Client: The transcriptional regulator I want to bind offers a helical surface where arginines and glutamates sit among valines and a tryptophan. How can a nanobody satisfy those charges while covering the greasy patches?

The target sequence is: MSLPPLYALRAFEVAARVNSFSKAAEVLNITPGAVSRHVRTLEMWFDCELFKRQGPRVEISEAGRVLAGQLHEGFRSIEWACRAFRSEKPPVAAEGTQYAHHEMVA

The starting nanobody is: QVQLQESGGGLVQAGGSLRLSCAVSGIDFSIYDVYWYRQAPGKQRELVAIITDTGKTKYADSAKGRFTISRDNTKNTVYLQMDNLKPEDTAVYYCNASVAFVEYWGQGTQVTVSS

The predicted pose of the binder on its target:
């Protein structure tokens, strides 16, 4: 059994949590149109509505809510497994010191 | 612009307590899981505690019974209460916020526990 695109599942899961394509786009650093396309890809793959469209508004469907709950836990499990193996320092950019390291001011 | 700002670190005697804060701005804090990590000199970074977007918590063995993670979504802040501190708790403590594999790191706060 194949899976739908993981990026589409990820975009859908975030959109479901915030019940908004534009807010999900902000979280994911993509456009609202890209979120909408990802959701449509999943709806085609599953052959069911995951969001109800009522003019400019969207609301998650019951099928969408069930899927989103399962995906939330699934993605968390994947993230926790990966974090268990990671033993890296925080990224230098996260410390806001990339110029400091470049300039040797530390 | 997303910012995670840790505070509350400092020098403390063994057996003492500190409360770290991680103030988060620029994101919808309520949907993020938040992690506390620490890194002692010459050691690998290690996970200390987790609090999920729904408030469930997990702790590393070294932290259980002494550290408590909590969150206040009205203040967009996560806390790490550290009690009965030991010299081996000396480290830079970092917060990390994550949702759907998008993550942000703070700059860290130094905790130093003297014997």
């Amino acid at each position: 059994m194949s899976l739908p695109p993981l990026y589409a599942l990820r975009a859908f899961e975030v959109a479901a949590r915030v019940n908004s394509f534009s807010k999900a786009a902000e979280v994911l650093n993509i456009t609202p149109g890209a979120v909408s396309r990802h959701v449509r890809t999943l709806e085609m793959w599953f052959d069911c509505e995951l969001f109800k469209r009522q003019g400019p508004r969207v609301e998650i469907s019951e099928a969408g809510r069930v899927l989103a709950g399962q995906l939330h836990e699934g993605f968390r499990s994947i993230e926790w497994a990966c974090r268990a193996f990671r033993s890296e320092k925080p990224p230098v950019a996260a410390e806001g010191t990339q110029y400091a390291h470049h300039e040797m001011v530390a | 612009q997303v910012q995670l700002q840790e505070s509350g670190g400092g020098l403390v005697q063994a057996g003492g307590s500190l409360r770290l804060s991680c103030a988060v701005s620029g994101i919808d804090f309520s949907i993020y899981d938040v992690y506390w990590y620490r890194q002692a000199p010459g050691k690998q970074r290690e996970l200390v505690a987790i609090i999920t977007d729904t408030g469930k918590t997990k702790y590393a063995d070294s932290a259980k019974g002494r550290f408590t993670i909590s969150r206040d979504n009205t203040k967009n802040t996560v806390y790490l209460q550290m009690d009965n501190l030991k010299p081996e708790d000396t480290a830079v403590y970092y917060c990390n916020a994550s949702v759907a594999f998008v993550e942000y790191w703070g700059q860290g706060t130094q905790v130093t526990v003297s014997s």

Consultant: Each trial tests substitutions in the nanobody against the parent, the best design so far. Every structure and binding effect here is computed, not measured. Numbering runs sequentially along each chain, without an antibody scheme.

Client: Does Y35→E, in CDR1, favour or disfavour binding?

Consultant: It is predicted to disfavour binding. Y35 lies against target W80 and R83 and hydrogen-bonds to W80. The variant has no reliable placement, suggesting that a charge complementary to arginine cannot replace the ring.

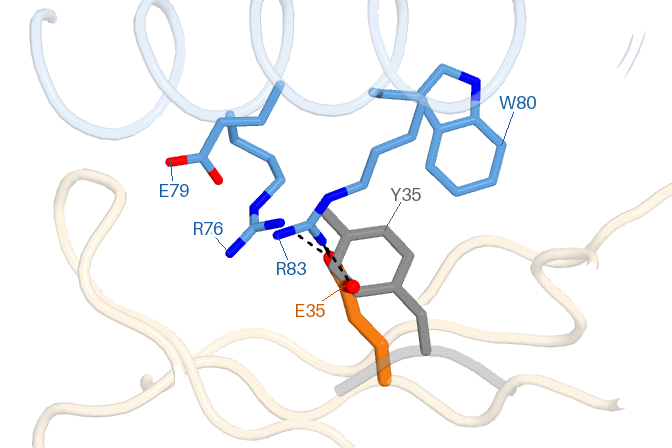
Y35→E near target W80 and R83, with the old side chain gray, the new one orange and target residues blue. In every panel, a dashed line is a polar contact in that particular model; a bond that most other predictions lack is treated as absent in the text.

Client: Any binding benefit from I31→A and D33→E in CDR1, with N96→Y in CDR3?

Consultant: None, they are a large predicted liability. In the parent, I31 covers target V18, D33 pairs with target R76, and N96 hydrogen-bonds to target R83. No credible complex emerges, and the blame cannot be divided.

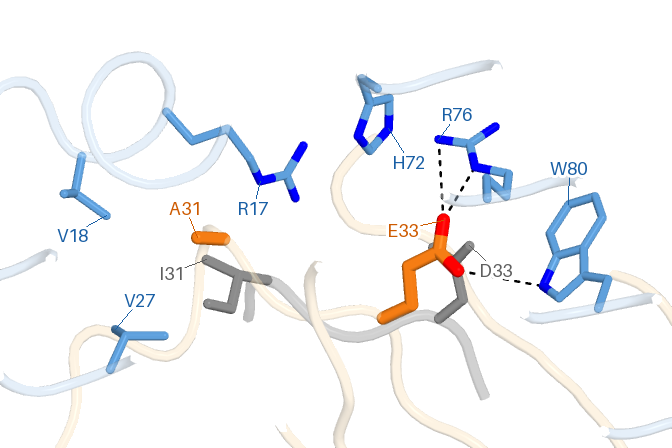
D33→E and I31→A near target R17, V18 and R76.

Client: Is the interaction likely to be reinforced by A100→S and E103→D, in CDR3?

Consultant: Yes, likely reinforced, and this becomes the parent. S100 keeps the backbone hydrogen bond to target R10 and adds one through its hydroxyl. The shorter D103 keeps the salt bridge to target R83 but gives up R86. The nanobody also shifts: D33 gains target R17 and Y35 bonds to target R83, while I31, N96 and S98 lose hydrogen bonds. Neither substitution can take sole credit.

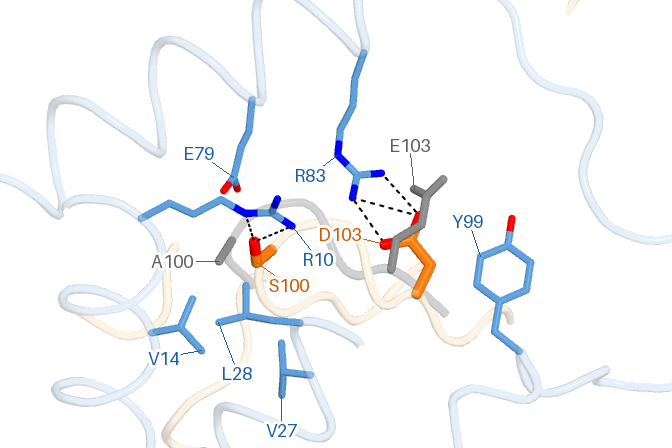
A100→S and E103→D near target R10 and R83.

Client: Is V102→S, in CDR3, harmful or helpful?

Consultant: Helpful, by prediction, so it is carried forward. Both side chains rest against target V27, and binder T54 loses contact with target H72. These contacts do not explain the gain.

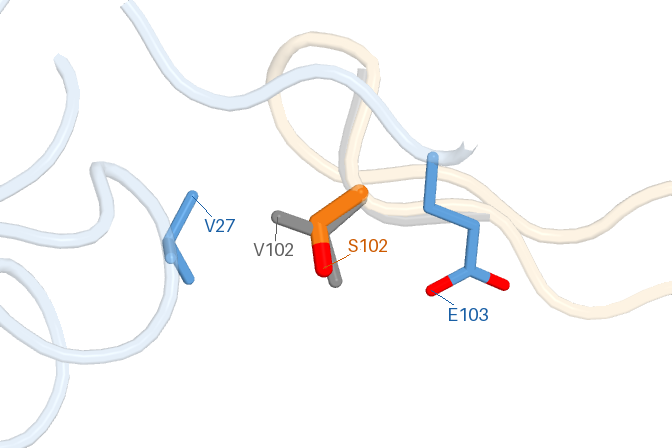
V102→S beside target V27.

Client: Do S98→D and S100→L, in CDR3, favour or disfavour binding?

Consultant: They are predicted to disfavour it strongly, leaving no dependable pose. The serines hydrogen-bond to target R83 and R10, respectively. Leucine has no hydroxyl, and aspartate may be repelled by nearby target E79, but either could be responsible.

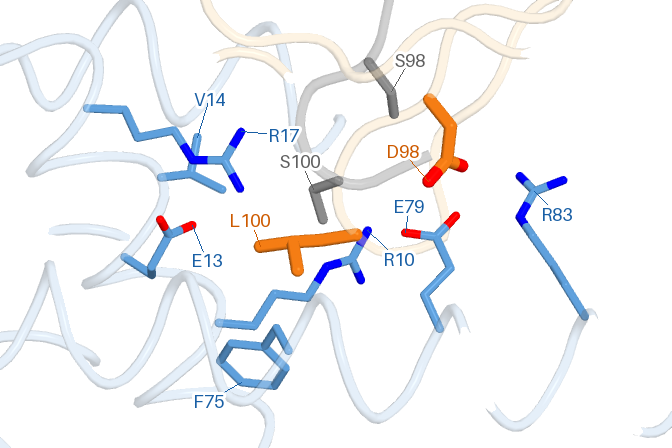
S100→L and S98→D near target R10, E79 and R83.

Client: Any benefit from D33→K with S98→N?

Consultant: None, the prediction is far worse, without a trustworthy placement. D33 forms salt bridges with target R17 and R76, despite lying near E79. Lysine would face those arginines with like charge, a plausible cause, although S98's bond to target R83 is also at stake.

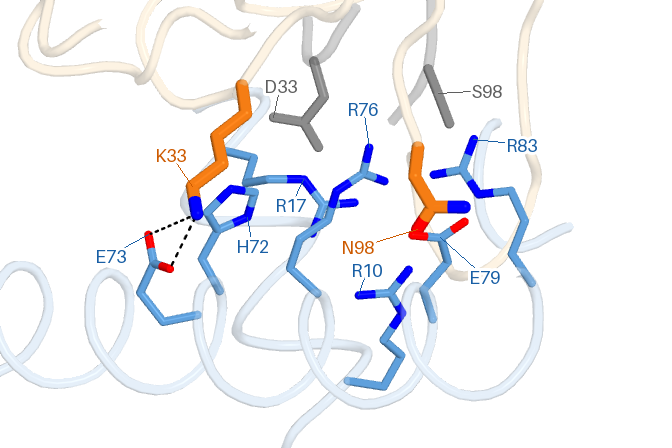
D33→K and S98→N near target R17, R76 and R83.

Client: Are I31→N, T54→Y and S102→N, one in each CDR, likely to reinforce the interaction?

Consultant: Yes, likely reinforced, and all three enter the parent. Where T54 only grazes target H72, Y54 spreads across H72, E73 and R76 and hydrogen-bonds to the E73 backbone. N31 stays on target V18 and restores a backbone bond to target R17. N102 stays on target V27 and adds a bond to its backbone. Any of these could contribute.

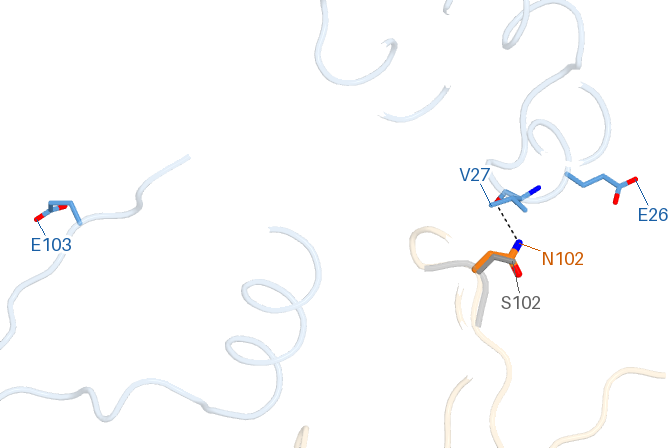
S102→N beside target E26 and V27.

Client: Are I50→A, T52→N and D53→W, in CDR2, harmful or helpful?

Consultant: Very harmful, the predictions say. A50 still reaches target W80, but N52 hardly meets target R76, where T52 rests. W53 lies against target R17 and H72, sacrificing the salt bridge to R17. Binder Y54 also loses packing on target E73 and R76, so the bulk may disturb the loop.

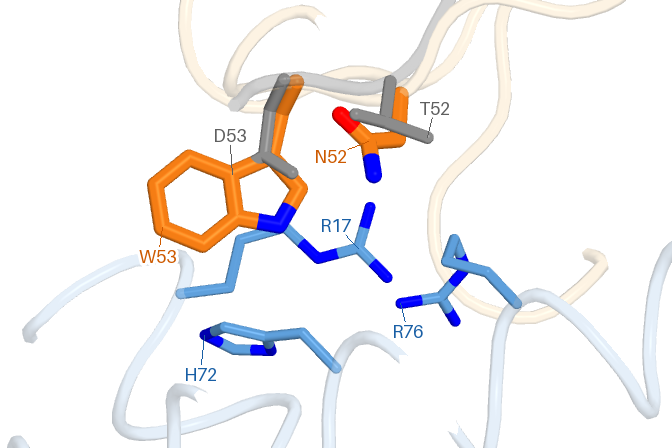
D53→W and T52→N near target R17, H72 and R76.

Client: Do I50→V and K56→R, in CDR2, favour or disfavour binding?

Consultant: Neither, as modelled, so the parent stays. Valine still contacts target W80, and arginine preserves the salt bridge to target E73. Each substitution retains the original chemistry, which probably explains the tolerance.

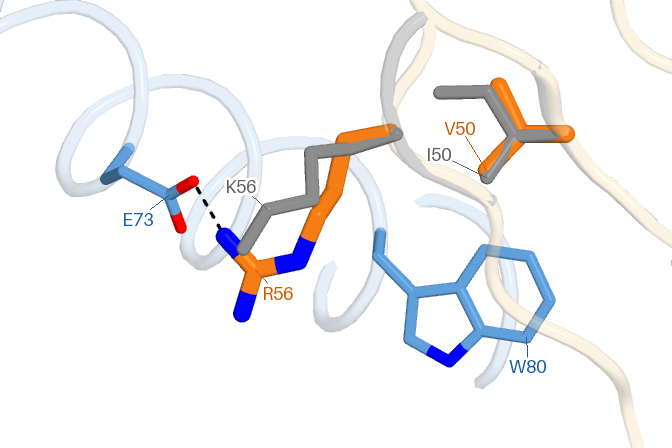
I50→V and K56→R near target W80 and E73.

Client: Any benefit from Y35→N?

Consultant: None, it is a large predicted liability. In this parent, Y35 both packs against and hydrogen-bonds to target R83. Asparagine makes no lasting contact, the nanobody shifts, and framework L47 leaves target A84. As with glutamate, polarity without the ring's reach seems insufficient.

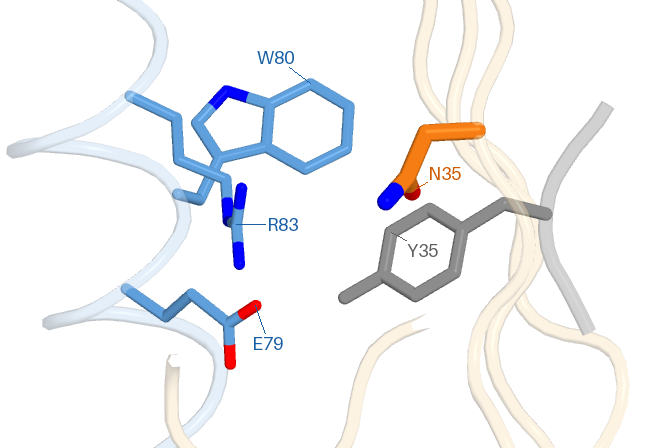
Y35→N near target W80 and R83.

Client: Is N31→S likely to reinforce the interaction?

Consultant: No, it is likely left as is, and N31 stays. Serine keeps the backbone bond to target R17 and trades packing on target V18 for a hydrogen bond to the R17 backbone, apparently an even exchange.

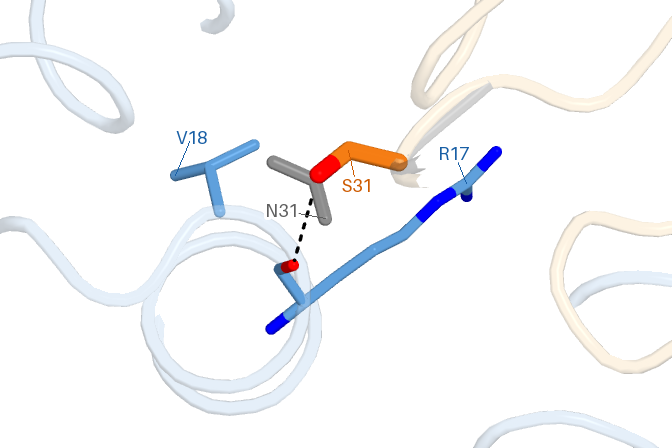
N31→S beside target R17 and V18.

Client: Are K58→R in CDR2, and S100→Y and D103→N in CDR3, harmful or helpful?

Consultant: Very harmful, as computed. R58 stays on target W80 and adds a bond to target S77. Y100 covers target R10, V14 and L28 but loses the hydrogen bonds to R10, while N103 reduces the salt bridge with target R83 to a neutral hydrogen bond. The pose moves, and binder F101 leaves target E79 and R83. The new packing apparently cannot repay these losses.

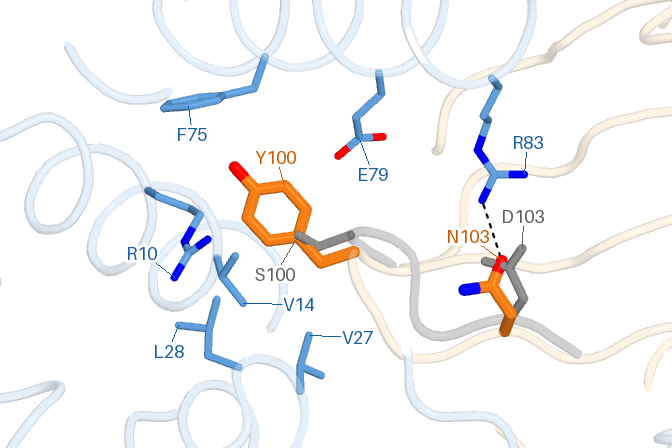
S100→Y and D103→N near target R10, L28 and R83.

Client: Do T52→P, K58→T and S100→N favour or disfavour binding?

Consultant: They strongly disfavour predicted binding, and no convincing complex forms. The original residues contact target R76, W80 and R10, respectively. Proline could distort CDR2, threonine has less reach than lysine, and asparagine may fit poorly where serine sits. This trial cannot separate those explanations.

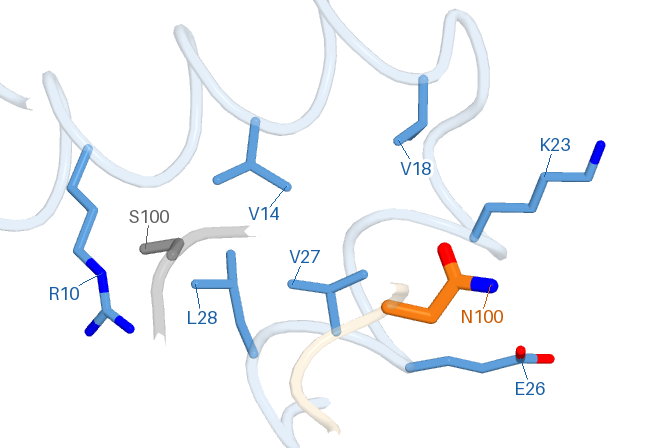
S100→N near target R10 and V27, overlaid on the parent's pose.

Client: Any benefit from Y32→W in CDR1 with F101→P in CDR3?

Consultant: None, they are expected to be a severe liability. Y32 only brushes target R17, and tryptophan finds no stable contact. F101 lies against target E79 and R83, whereas proline merely skims R10, V27 and L28. The pose shifts and S100 loses a bond to target R10, so proline may be reshaping CDR3.

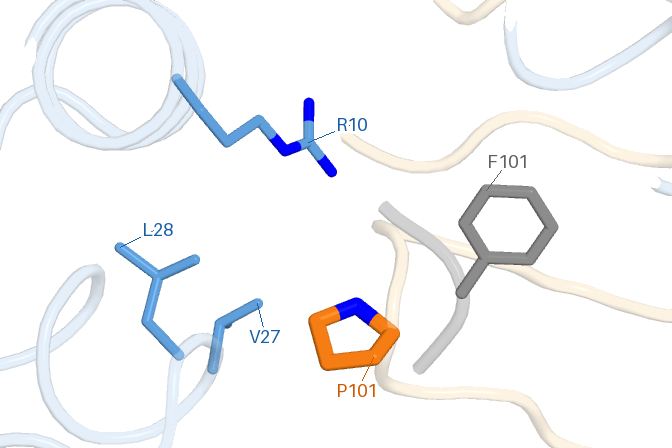
F101→P near target R10, V27 and L28.

Client: Are Y32→K, Y35→L and K56→V likely to reinforce the interaction?

Consultant: No, likely badly undermined, with no reliable pose. Leucine cannot supply Y35's hydrogen bond to target R83, valine cannot pair with target E73 as K56 does, and K32 would bring positive charge near target R17. Each is a possible cause.

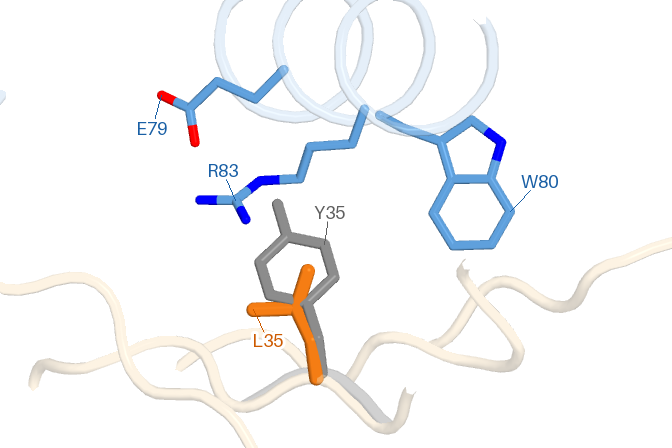
Y35→L near target W80 and R83, overlaid on the parent's pose.

Client: Are T52→F and F101→T harmful or helpful?

Consultant: Very harmful, according to the prediction, which cannot settle on a placement. Phenylalanine may crowd the spot where T52 meets target R76, while threonine removes the ring lying against target E79 and R83. Neither is tested alone.

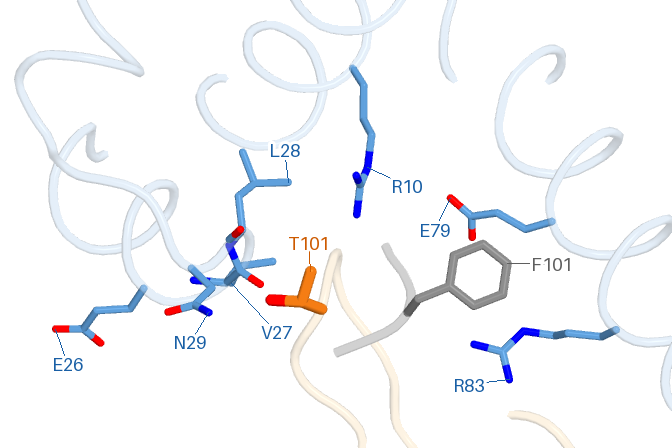
F101→T near target E79 and R83, overlaid on the parent's pose.

Client: Does Y59→R, in CDR2, favour or disfavour binding?

Consultant: It is predicted to do neither, so the parent stands. Both residues have only marginal contact with target W80. The pose shifts and picks up contacts with the target's C-terminal tail, without evident benefit.

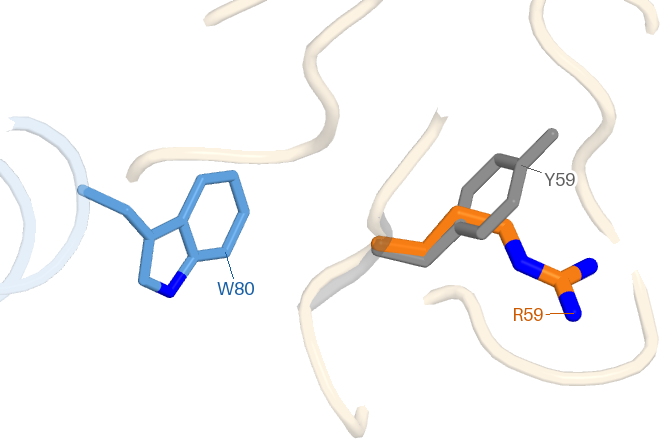
Y59→R near target W80.

Client: Any benefit from T52→N with Y59→W?

Consultant: None, the pair is a predicted liability. N52 still meets target R76, and W59 remains peripheral to target W80. However, binder D53 and Y54 lose packing on target R17 and R76, respectively, suggesting an indirect disturbance of CDR2.

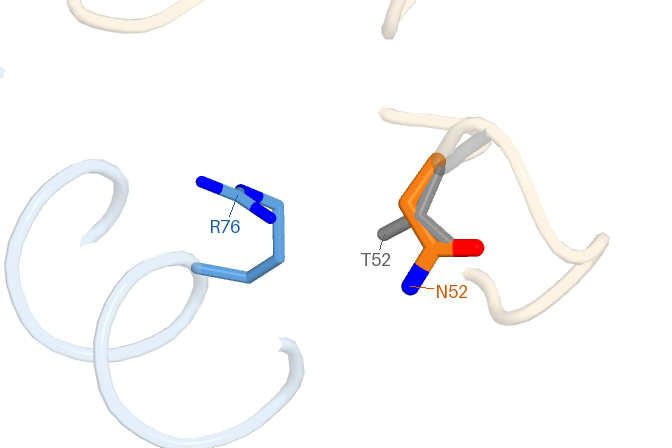
T52→N beside target R76.

Client: Is V99→Y, in CDR3, likely to reinforce the interaction?

Consultant: No, likely greatly undermined, and no credible pose remains. V99 nestles among target V14, R17 and V27. Since this is a lone substitution, the natural inference is that tyrosine is too large for that space.

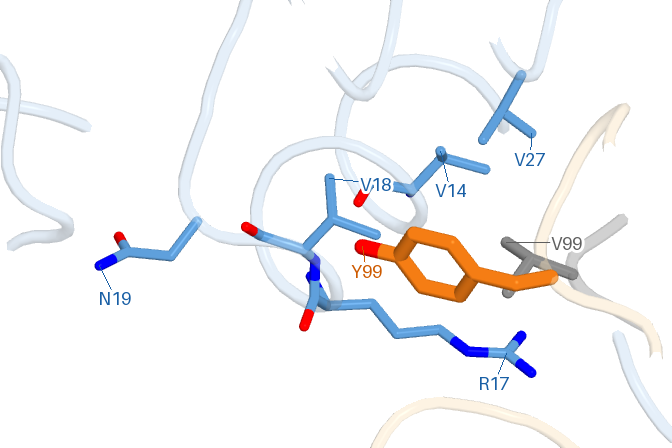
V99→Y near target V14, R17 and V27, overlaid on the parent's pose.

Client: Which design is best overall?

Consultant: The one from trial 7, carrying I31→N, T54→Y, A100→S, V102→N and E103→D. It is predicted to bind far better than the start, with a confidently modelled interface.

Its sequence is: QVQLQESGGGLVQAGGSLRLSCAVSGIDFSNYDVYWYRQAPGKQRELVAIITDYGKTKYADSAKGRFTISRDNTKNTVYLQMDNLKPEDTAVYYCNASVSFNDYWGQGTQVTVSS

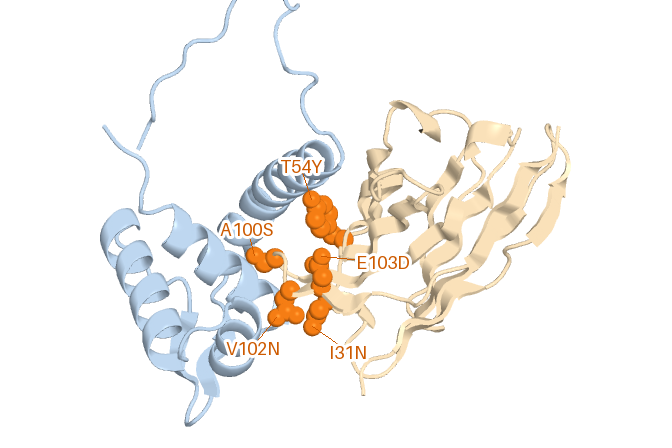
The final complex, with the target pale blue, the nanobody pale orange and side chains that differ from the start as orange spheres.

Client: So what does this target want from a binder?

Consultant: The predictions favour acidic and hydroxyl-bearing side chains facing its arginines. Binder D33 pairs with target R17 and R76, D53 with R17, and D103 with R83. Binder Y35, Y37 and S98 hydrogen-bond to target R83, and S100 to R10. Target E73 is met by a basic residue at binder position 56.

For packing, they favour binder Y35 and F101 against target R83, Y54 across target H72, E73 and R76, a compact V99 by target V14 and V27, and an aliphatic residue at 50 against target W80. Binder positions 31, 59 and 102 allow some latitude.

The clearest things to avoid, because single substitutions show them, are swapping Y35 for a smaller polar residue and putting a bulky ring at 99. Reversing the charge at 33, enlarging S100, and replacing T52 or F101 also look unfavourable, though that evidence comes only from combined substitutions.